# Reading a minibinder's interface with a SnoaL-like protein

The starting design is a 65-residue, three-helix minibinder that rests against a helix, a strand and nearby loops of its target, a SnoaL-like domain-containing protein.

Target: MTTPQEIFERYVWAGAMTRNAAALAEMFTVDGVFEAPLAPAGGAFPRRLEGREEIRREMAAYYERSAPDTGRTVNVDKSRYVLHTTADPGVFVAEIDTVLDGPAGVTTVSLVQVFRLRDGKIALLRDYFAPEDGG

Starting design: DFEEFKRFIALVRRIRRRARRRGRDRGLSEEEREEARRAFKKMMRHAGIDDPSDDVFELALLLAE

Folding the sequences together gives this model.
């Protein structure tokens, strides 16, 4: 029994919380795809990873090279997420609004993730986070 | 592990229900946050993460909304 809520919780646990590339990759089908359509070319996050093994390898490398940003704190009481089911029972959407308090004031970082499931695993994840301004 | 994380989510939701019965509030009291933080740190240590960031703790609270 695998609901959108359980998939989302497991994804957050394996990824952002524990940064466990092997566990994250196991959530995908063998041929699963992880995309970041808005990520800048040549940026820190890979734009498209095809297949479970590529996901495991590239996410492990990403976790090794990335460091947590400092200077901003999540305001959990003002942040929210919602999961939407769709007309396709294998697809759900997560809307996430993260409110950050920092020295320059309050900002809201909003993103959308589209999960396509097959047999309780992720066949396609499209993570629509906005790129940072870089010039 | 993930099963321990599910138990953590249930714990936070119980704490939030108790807070609501006290007639408050938008968030958790300092005592309630400390109760949740203790469980969170224990869970993360069992997952091999000895010094989890405050941002990860806040994320865990958000998921347990």
């Amino acid at each position: 029994m695998t609901t959108p809520q359980e998939i989302f919780e497991r994804y957050v646990w394996a990824g952002a919380m524990t940064r466990n590339a092997a566990a994250l990759a196991e959530m995908f089908t063998v041929d699963g795809v992880f995309e970041a359509p808005l990520a800048p070319a040549g940026g820190a996050f890979p734009r498209r990873l095809e297949g479970r093994e590529e996901i495991r390898r590239e996410m492990a490398a990403y976790y090794e090279r990335s460091a947590p940003d400092t200077g901003r704190t999540v305001n959990v009481d003002k942040s929210r997420y919602v999961l939407h089911t769709t007309a396709d029972p294998g697809v759900f959407v997560a809307e996430i609004d993260t409110v950050l308090d920092g020295p320059a004031g309050v900002t809201t970082v909003s993103l959308v993730q589209v999960f396509r499931l097959r047999d309780g695993k992720i066949a396609l994840l499209r993570d629509y986070f906005a790129p940072e301004d870089g010039g | 592990d993930f099963e321990e994380f599910k138990r953590f989510i249930a714990l936070v939701r119980r704490i939030r229900r108790r807070a609501r019965r006290r007639g408050r509030d938008r968030g958790l009291s300092e005592e309630e946050r400390e109760e949740a933080r203790r469980a969170f740190k224990k869970m993360m240590r069992h997952a091999g993460i000895d010094d989890p960031s405050d941002d990860v703790f806040e994320l865990a609270l958000l998921l347990a909304e």

Binder helices 1 and 2 gather around target Trp13 and Met17, while helix 3 reaches from target Met17 across to Val74, Val76 and Tyr81. Every structure and outcome here is computed, with a prediction model's interface score standing in for an assay. Residues below belong to the binder unless marked as the target's.

## The chain ends and helix 1

Asp1 grazes target Trp13, and Leu63 nestles among target Phe8, Glu9, Val12 and Tyr81. What follows from Asp1 to Leu with Leu63 to Trp?

Result: The design is far inferior by the score and cannot be placed reliably. Tryptophan may be too large for the leucine's site, though neither substitution is tested alone.

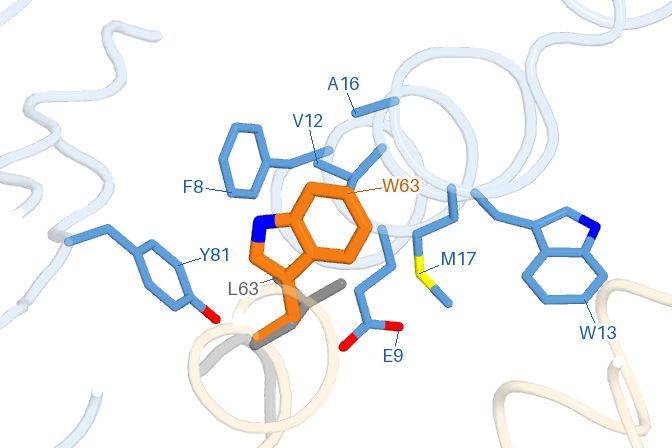
Leu63 to Trp, overlaid on the earlier pose, with the old side chain gray, the new orange, and target residues including Phe8, Val12 and Tyr81 blue. In every panel, a dashed line is a polar contact in that particular model; some don't hold up in repeat predictions, and the text doesn't count them.

Phe2 lies against target Glu6, Glu9, Arg10 and Trp13, while Arg33 brushes target Val76. How do Phe2 to Trp and Arg33 to Gly fare?

Result: This is a poorer predicted binder. Trp2 misses target Glu6, and Gly33 makes no lasting contact and may loosen helix 2.

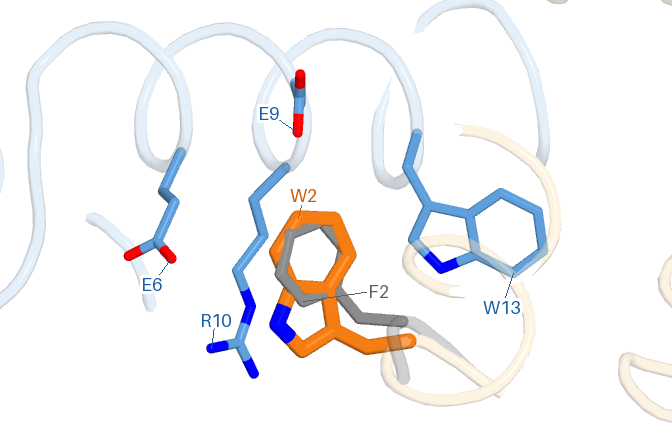
Phe2 to Trp beside target Glu6, Glu9, Arg10 and Trp13.

## Helix 3 along the target's strand

Ile49 meets target Thr18, and Leu62 spans target Val76, Ser79, Arg80 and Tyr81. What about Ile49 to Gln with Leu62 to Pro?

Result: Binding is predicted to weaken greatly, and no dependable arrangement emerges. Proline, lacking a backbone hydrogen-bond donor, plausibly disrupts helix 3.

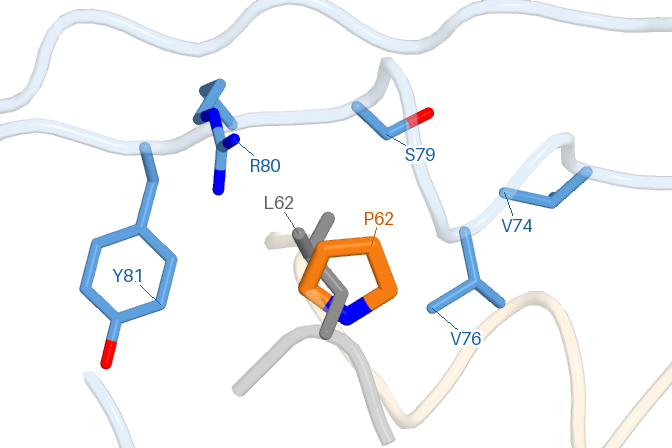
Leu62 to Pro near target Val76, Ser79 and Tyr81.

Asp55 skims target Arg72, Thr73 and Val74. What if Asp55 to Asn accompanies Leu62 to Ile, at that same strand site?

Result: The pair is predicted to be neutral. Asn55 hydrogen-bonds to the backbone of target Arg72 and Val74, perhaps offsetting Ile62's loss of target Arg80 and Tyr81.

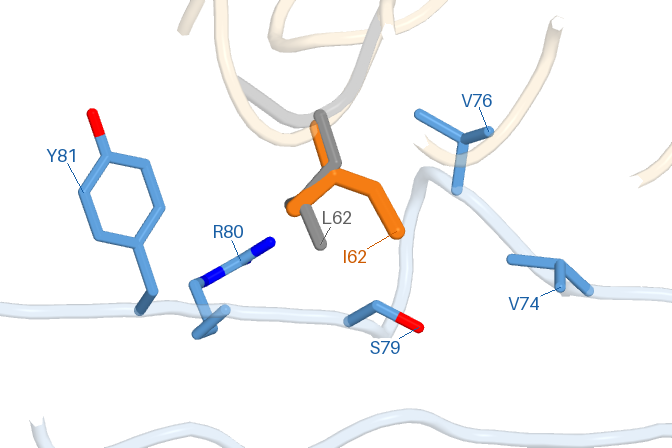
Leu62 to Ile with target Val76, Ser79, Arg80 and Tyr81.

Val56 rests on target Met17, and Leu62 and Leu63 both touch target Tyr81. How do Asp1 to Tyr, Val56 to Trp, Leu62 to Val and Leu63 to Trp combine?

Result: They give a much poorer predicted binder whose placement is uncertain. Crowding by the tryptophans is one possible cause.

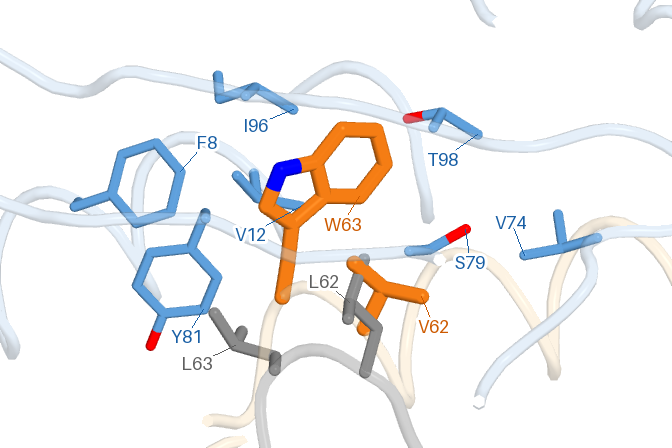
Leu63 to Trp and Leu62 to Val near target Phe8, Val12, Ser79 and Tyr81.

Glu58 leans on target Val74 and Val76, sharing the latter with Leu62. What do Glu58 to Asp and Leu62 to Val do?

Result: The design is about level by the score and is not kept. Asp58 retains both valines and Val62 holds target Val76 and Ser79, suggesting that leucine's longer reach is dispensable.

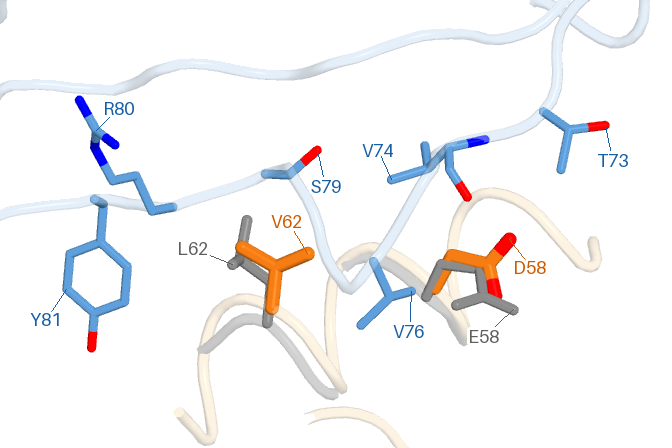
Leu62 to Val and Glu58 to Asp beside target Val74, Val76 and Ser79.

## The target's helix and the binder's tail

Phe5 covers target Glu9, Trp13 and Met17, and Ala60 touches that methionine too. What comes of Phe5 to Val with Ala60 to Leu?

Result: The combination is predicted to be strongly deleterious. Val5 keeps only target Trp13. Leu60 reaches target Trp13 and Met17, but Met44, Ala47 and Ile49 lose contacts, as though the redistributed bulk displaces helix 2.

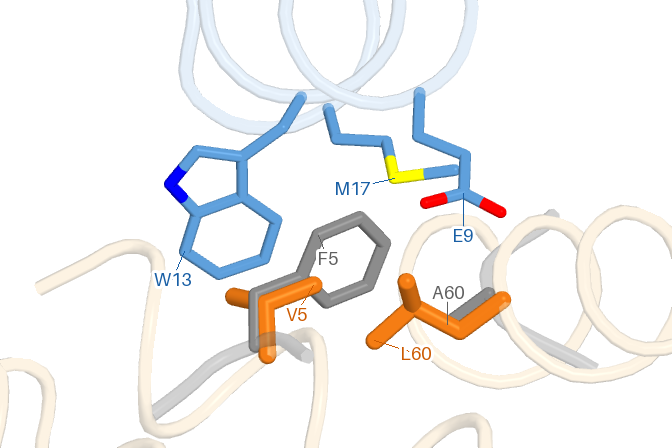
Phe5 to Val and Ala60 to Leu with target Glu9, Trp13 and Met17.

Asp1 has only its glancing contact with target Trp13, and Glu65 has no regular partner. How about Asp1 to Gly and Glu65 to Gln?

Result: Superior by the score, this becomes the best design so far. Gln65 lies against target Tyr81 and hydrogen-bonds to its backbone, while Arg13 forms a salt bridge with target Glu9. Shedding two negative charges may also suit this acidic target.

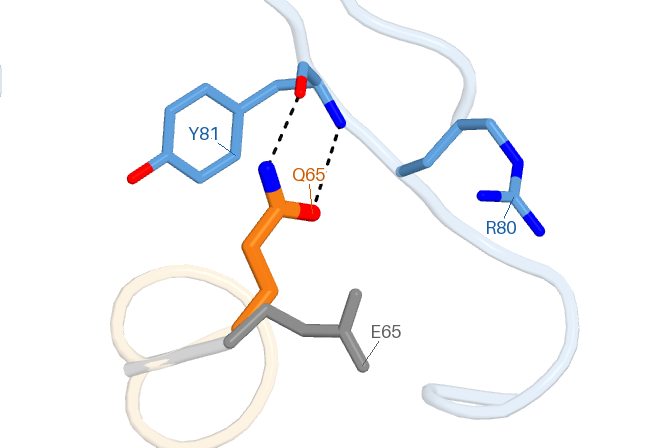
Glu65 to Gln beside target Arg80 and Tyr81.

With Phe5 now on target Trp13 and Met17, and Gln65 on target Tyr81, what follows from Phe5 to Gln and Gln65 to Phe?

Result: Binding is predicted to weaken. Gln5 hydrogen-bonds to the backbone of target Glu9 but leaves target Met17, and Phe65 trades target Tyr81 for Val76. Either loss could be responsible.

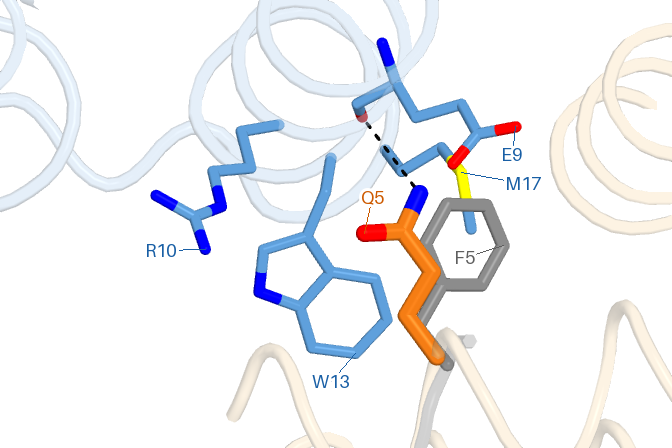
Phe5 to Gln near target Glu9, Trp13 and Met17.

Phe2 and Phe5 share target Trp13, Ile49 meets target Thr18, and Leu63 adjoins target Phe8. What of Phe2 to His, Phe5 to Arg, Ile49 to Val and Leu63 to Phe?

Result: The design is far inferior by the score, with no trustworthy placement. Altering so many hydrophobic contacts together obscures the cause.

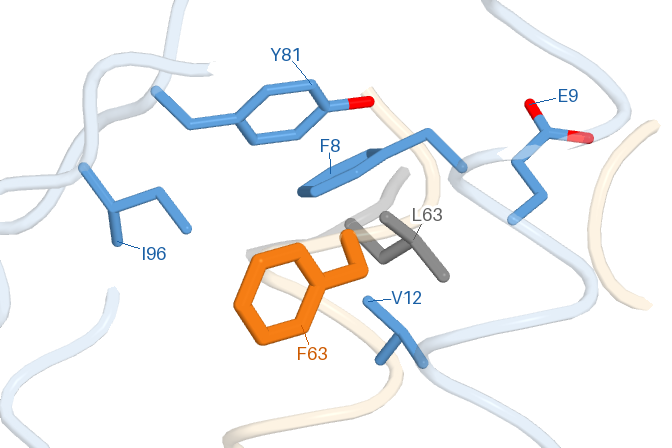
Leu63 to Phe among target Phe8, Glu9, Val12 and Tyr81.

Ile9 touches target Glu9, and Val56 touches target Met17. How do Ile9 to Leu and Val56 to Leu fare?

Result: This is a better predicted binder, and both substitutions carry forward. The leucines keep the same partners, while Phe40 and Met44 close onto target Met17 and Ala60 leaves it. Snugger packing or leucine's preference for helices could explain the gain.

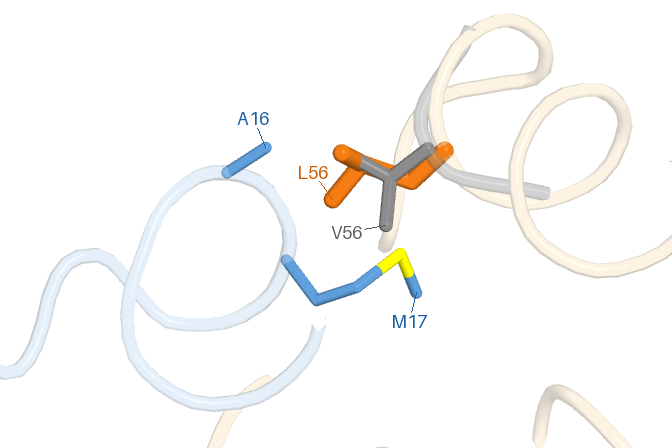
Val56 to Leu beside target Ala16 and Met17.

## Helix 3 and the target's loop

Asp25 has no stable target contact, Asp55 now hydrogen-bonds to the backbone of target Val74, Leu59 touches target Val12 and Met17, and Leu62 still reaches the strand. What happens with Asp25 to Lys, Asp55 to Gln, Leu59 to Ile and Leu62 to Val?

Result: Together they are predicted to strengthen binding, and all enter the best design so far. Gln55 and Glu58 hydrogen-bond to the backbone of target Arg72 and Val74, respectively. Ile59 and Val62 touch less than before, so the loop bonds or reduced negative charge may account for the gain.

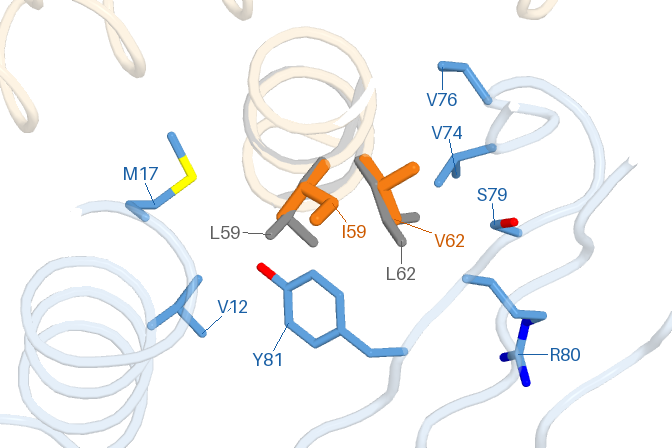
Leu62 to Val and Leu59 to Ile with target Val12, Met17, Val76 and Ser79.

Arg26 and Arg33 graze target Asp77 and Val76, respectively, Ser53 lacks a partner, and Glu58 holds target Val74 and Val76. What about Arg26 to Ala, Arg33 to Leu, Ser53 to Pro and Glu58 to Gln?

Result: Predicted binding is essentially unchanged, and none is kept. Pro53 meets target Thr70, and Gln58 preserves glutamate's contacts, suggesting that the charge is unnecessary there.

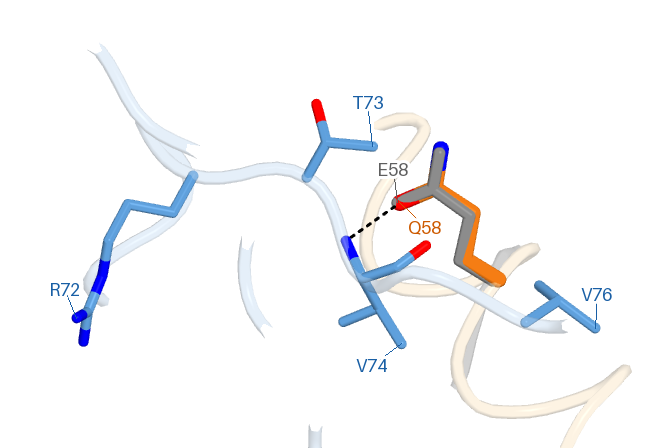
Glu58 to Gln beside target Val74 and Val76.

Glu58, Leu61 and Val62 surround target Val76, with Arg26 near target Asp77. How do Arg26 to Trp, Glu58 to Leu, Leu61 to Phe and Val62 to Ala combine?

Result: The design is inferior by the score. Leu58 loses the hydrogen bond to target Val74, and Ala62 scarcely reaches the surface; both may contribute.

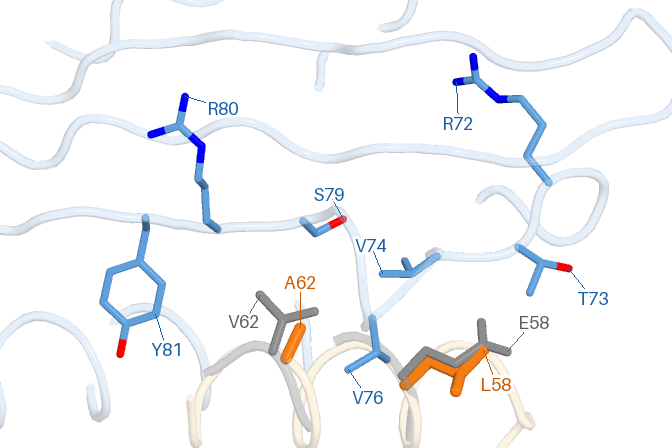
Glu58 to Leu and Val62 to Ala near target Val74, Val76 and Ser79.

## Helix 2 and its neighbours

Phe40 and Leu56 both press on target Met17. What do Phe40 to Ile and Leu56 to Val do?

Result: They are predicted to be deleterious. Val56 still meets the methionine, but Ile40 hardly does, and Met43 and Ala47 lose target Trp13. The smaller side chains probably fill this region less well.

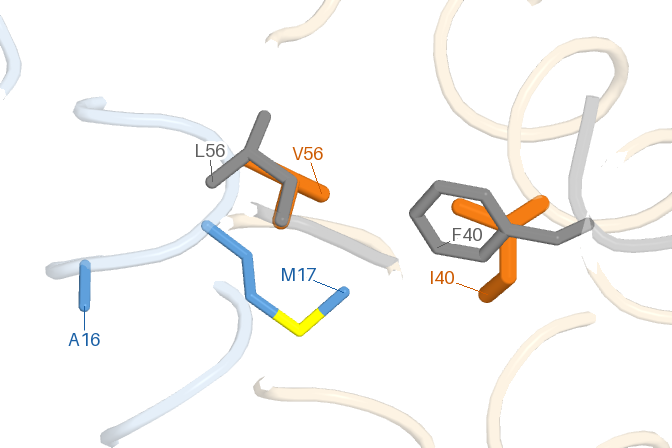
Leu56 to Val and Phe40 to Ile with target Ala16 and Met17.

Leu9 meets target Glu9, Gly27 brushes target Asp77, Met43 touches target Trp13, and Val62 sits on target Val76 and Ser79. What follows from Leu9 to Val, Gly27 to His, Met43 to Trp and Val62 to Arg?

Result: This is a far poorer predicted binder, without a reliable fit. Bulk at 43 or a long, charged side chain at 62 may interfere, but no contacts are available to tell.

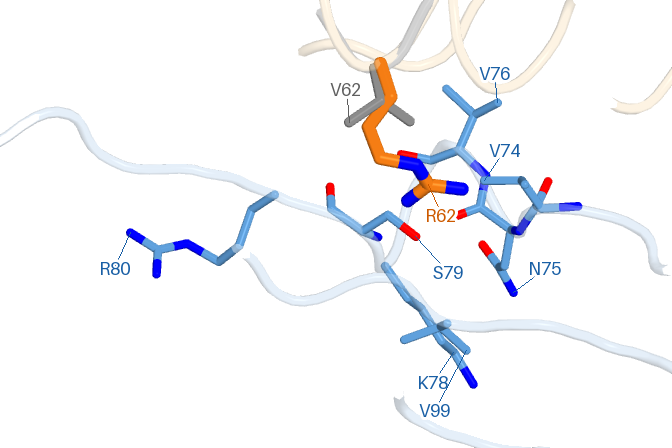
Val62 to Arg, overlaid on the earlier pose, near target Val76, Lys78, Ser79 and Arg80.

## The whole interface

The best design overall, far superior to the start by the score, carries Gly1, Leu9, Lys25, Gln55, Leu56, Ile59, Val62 and Gln65.

Final design: GFEEFKRFLALVRRIRRRARRRGRKRGLSEEEREEARRAFKKMMRHAGIDDPSDQLFEIALVLAQ

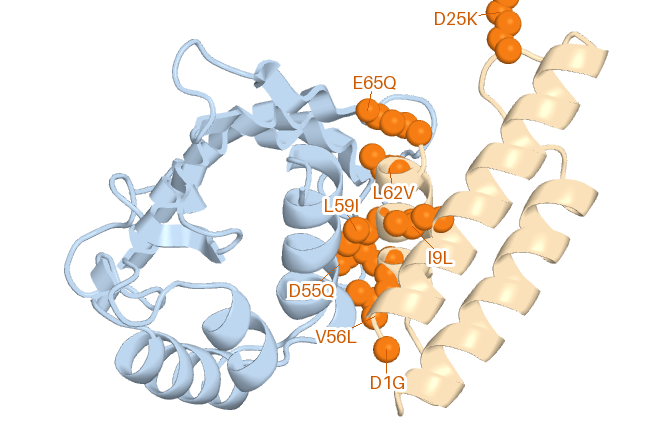
The final complex, with the target pale blue, the binder pale orange and side chains that differ from the start as orange spheres.

The predictions favor a hydrophobic cradle for target Trp13 and Met17, built from phenylalanines at binder positions 2, 5 and 40, methionines at 43 and 44, and aliphatic residues at 56 and 59. They favor keeping Leu63, with a medium aliphatic side chain at 62. At the edges, they favor polar residues at 55, 58 and 65 that hydrogen-bond to the target's backbone, while Lys6 and Arg13 pair with target Glu6 and Glu9.

Because substitutions always come in groups, the cautions are inferences: avoid aromatics at 63, proline, alanine or arginine at 62, and loss of the rings at 5 and 40.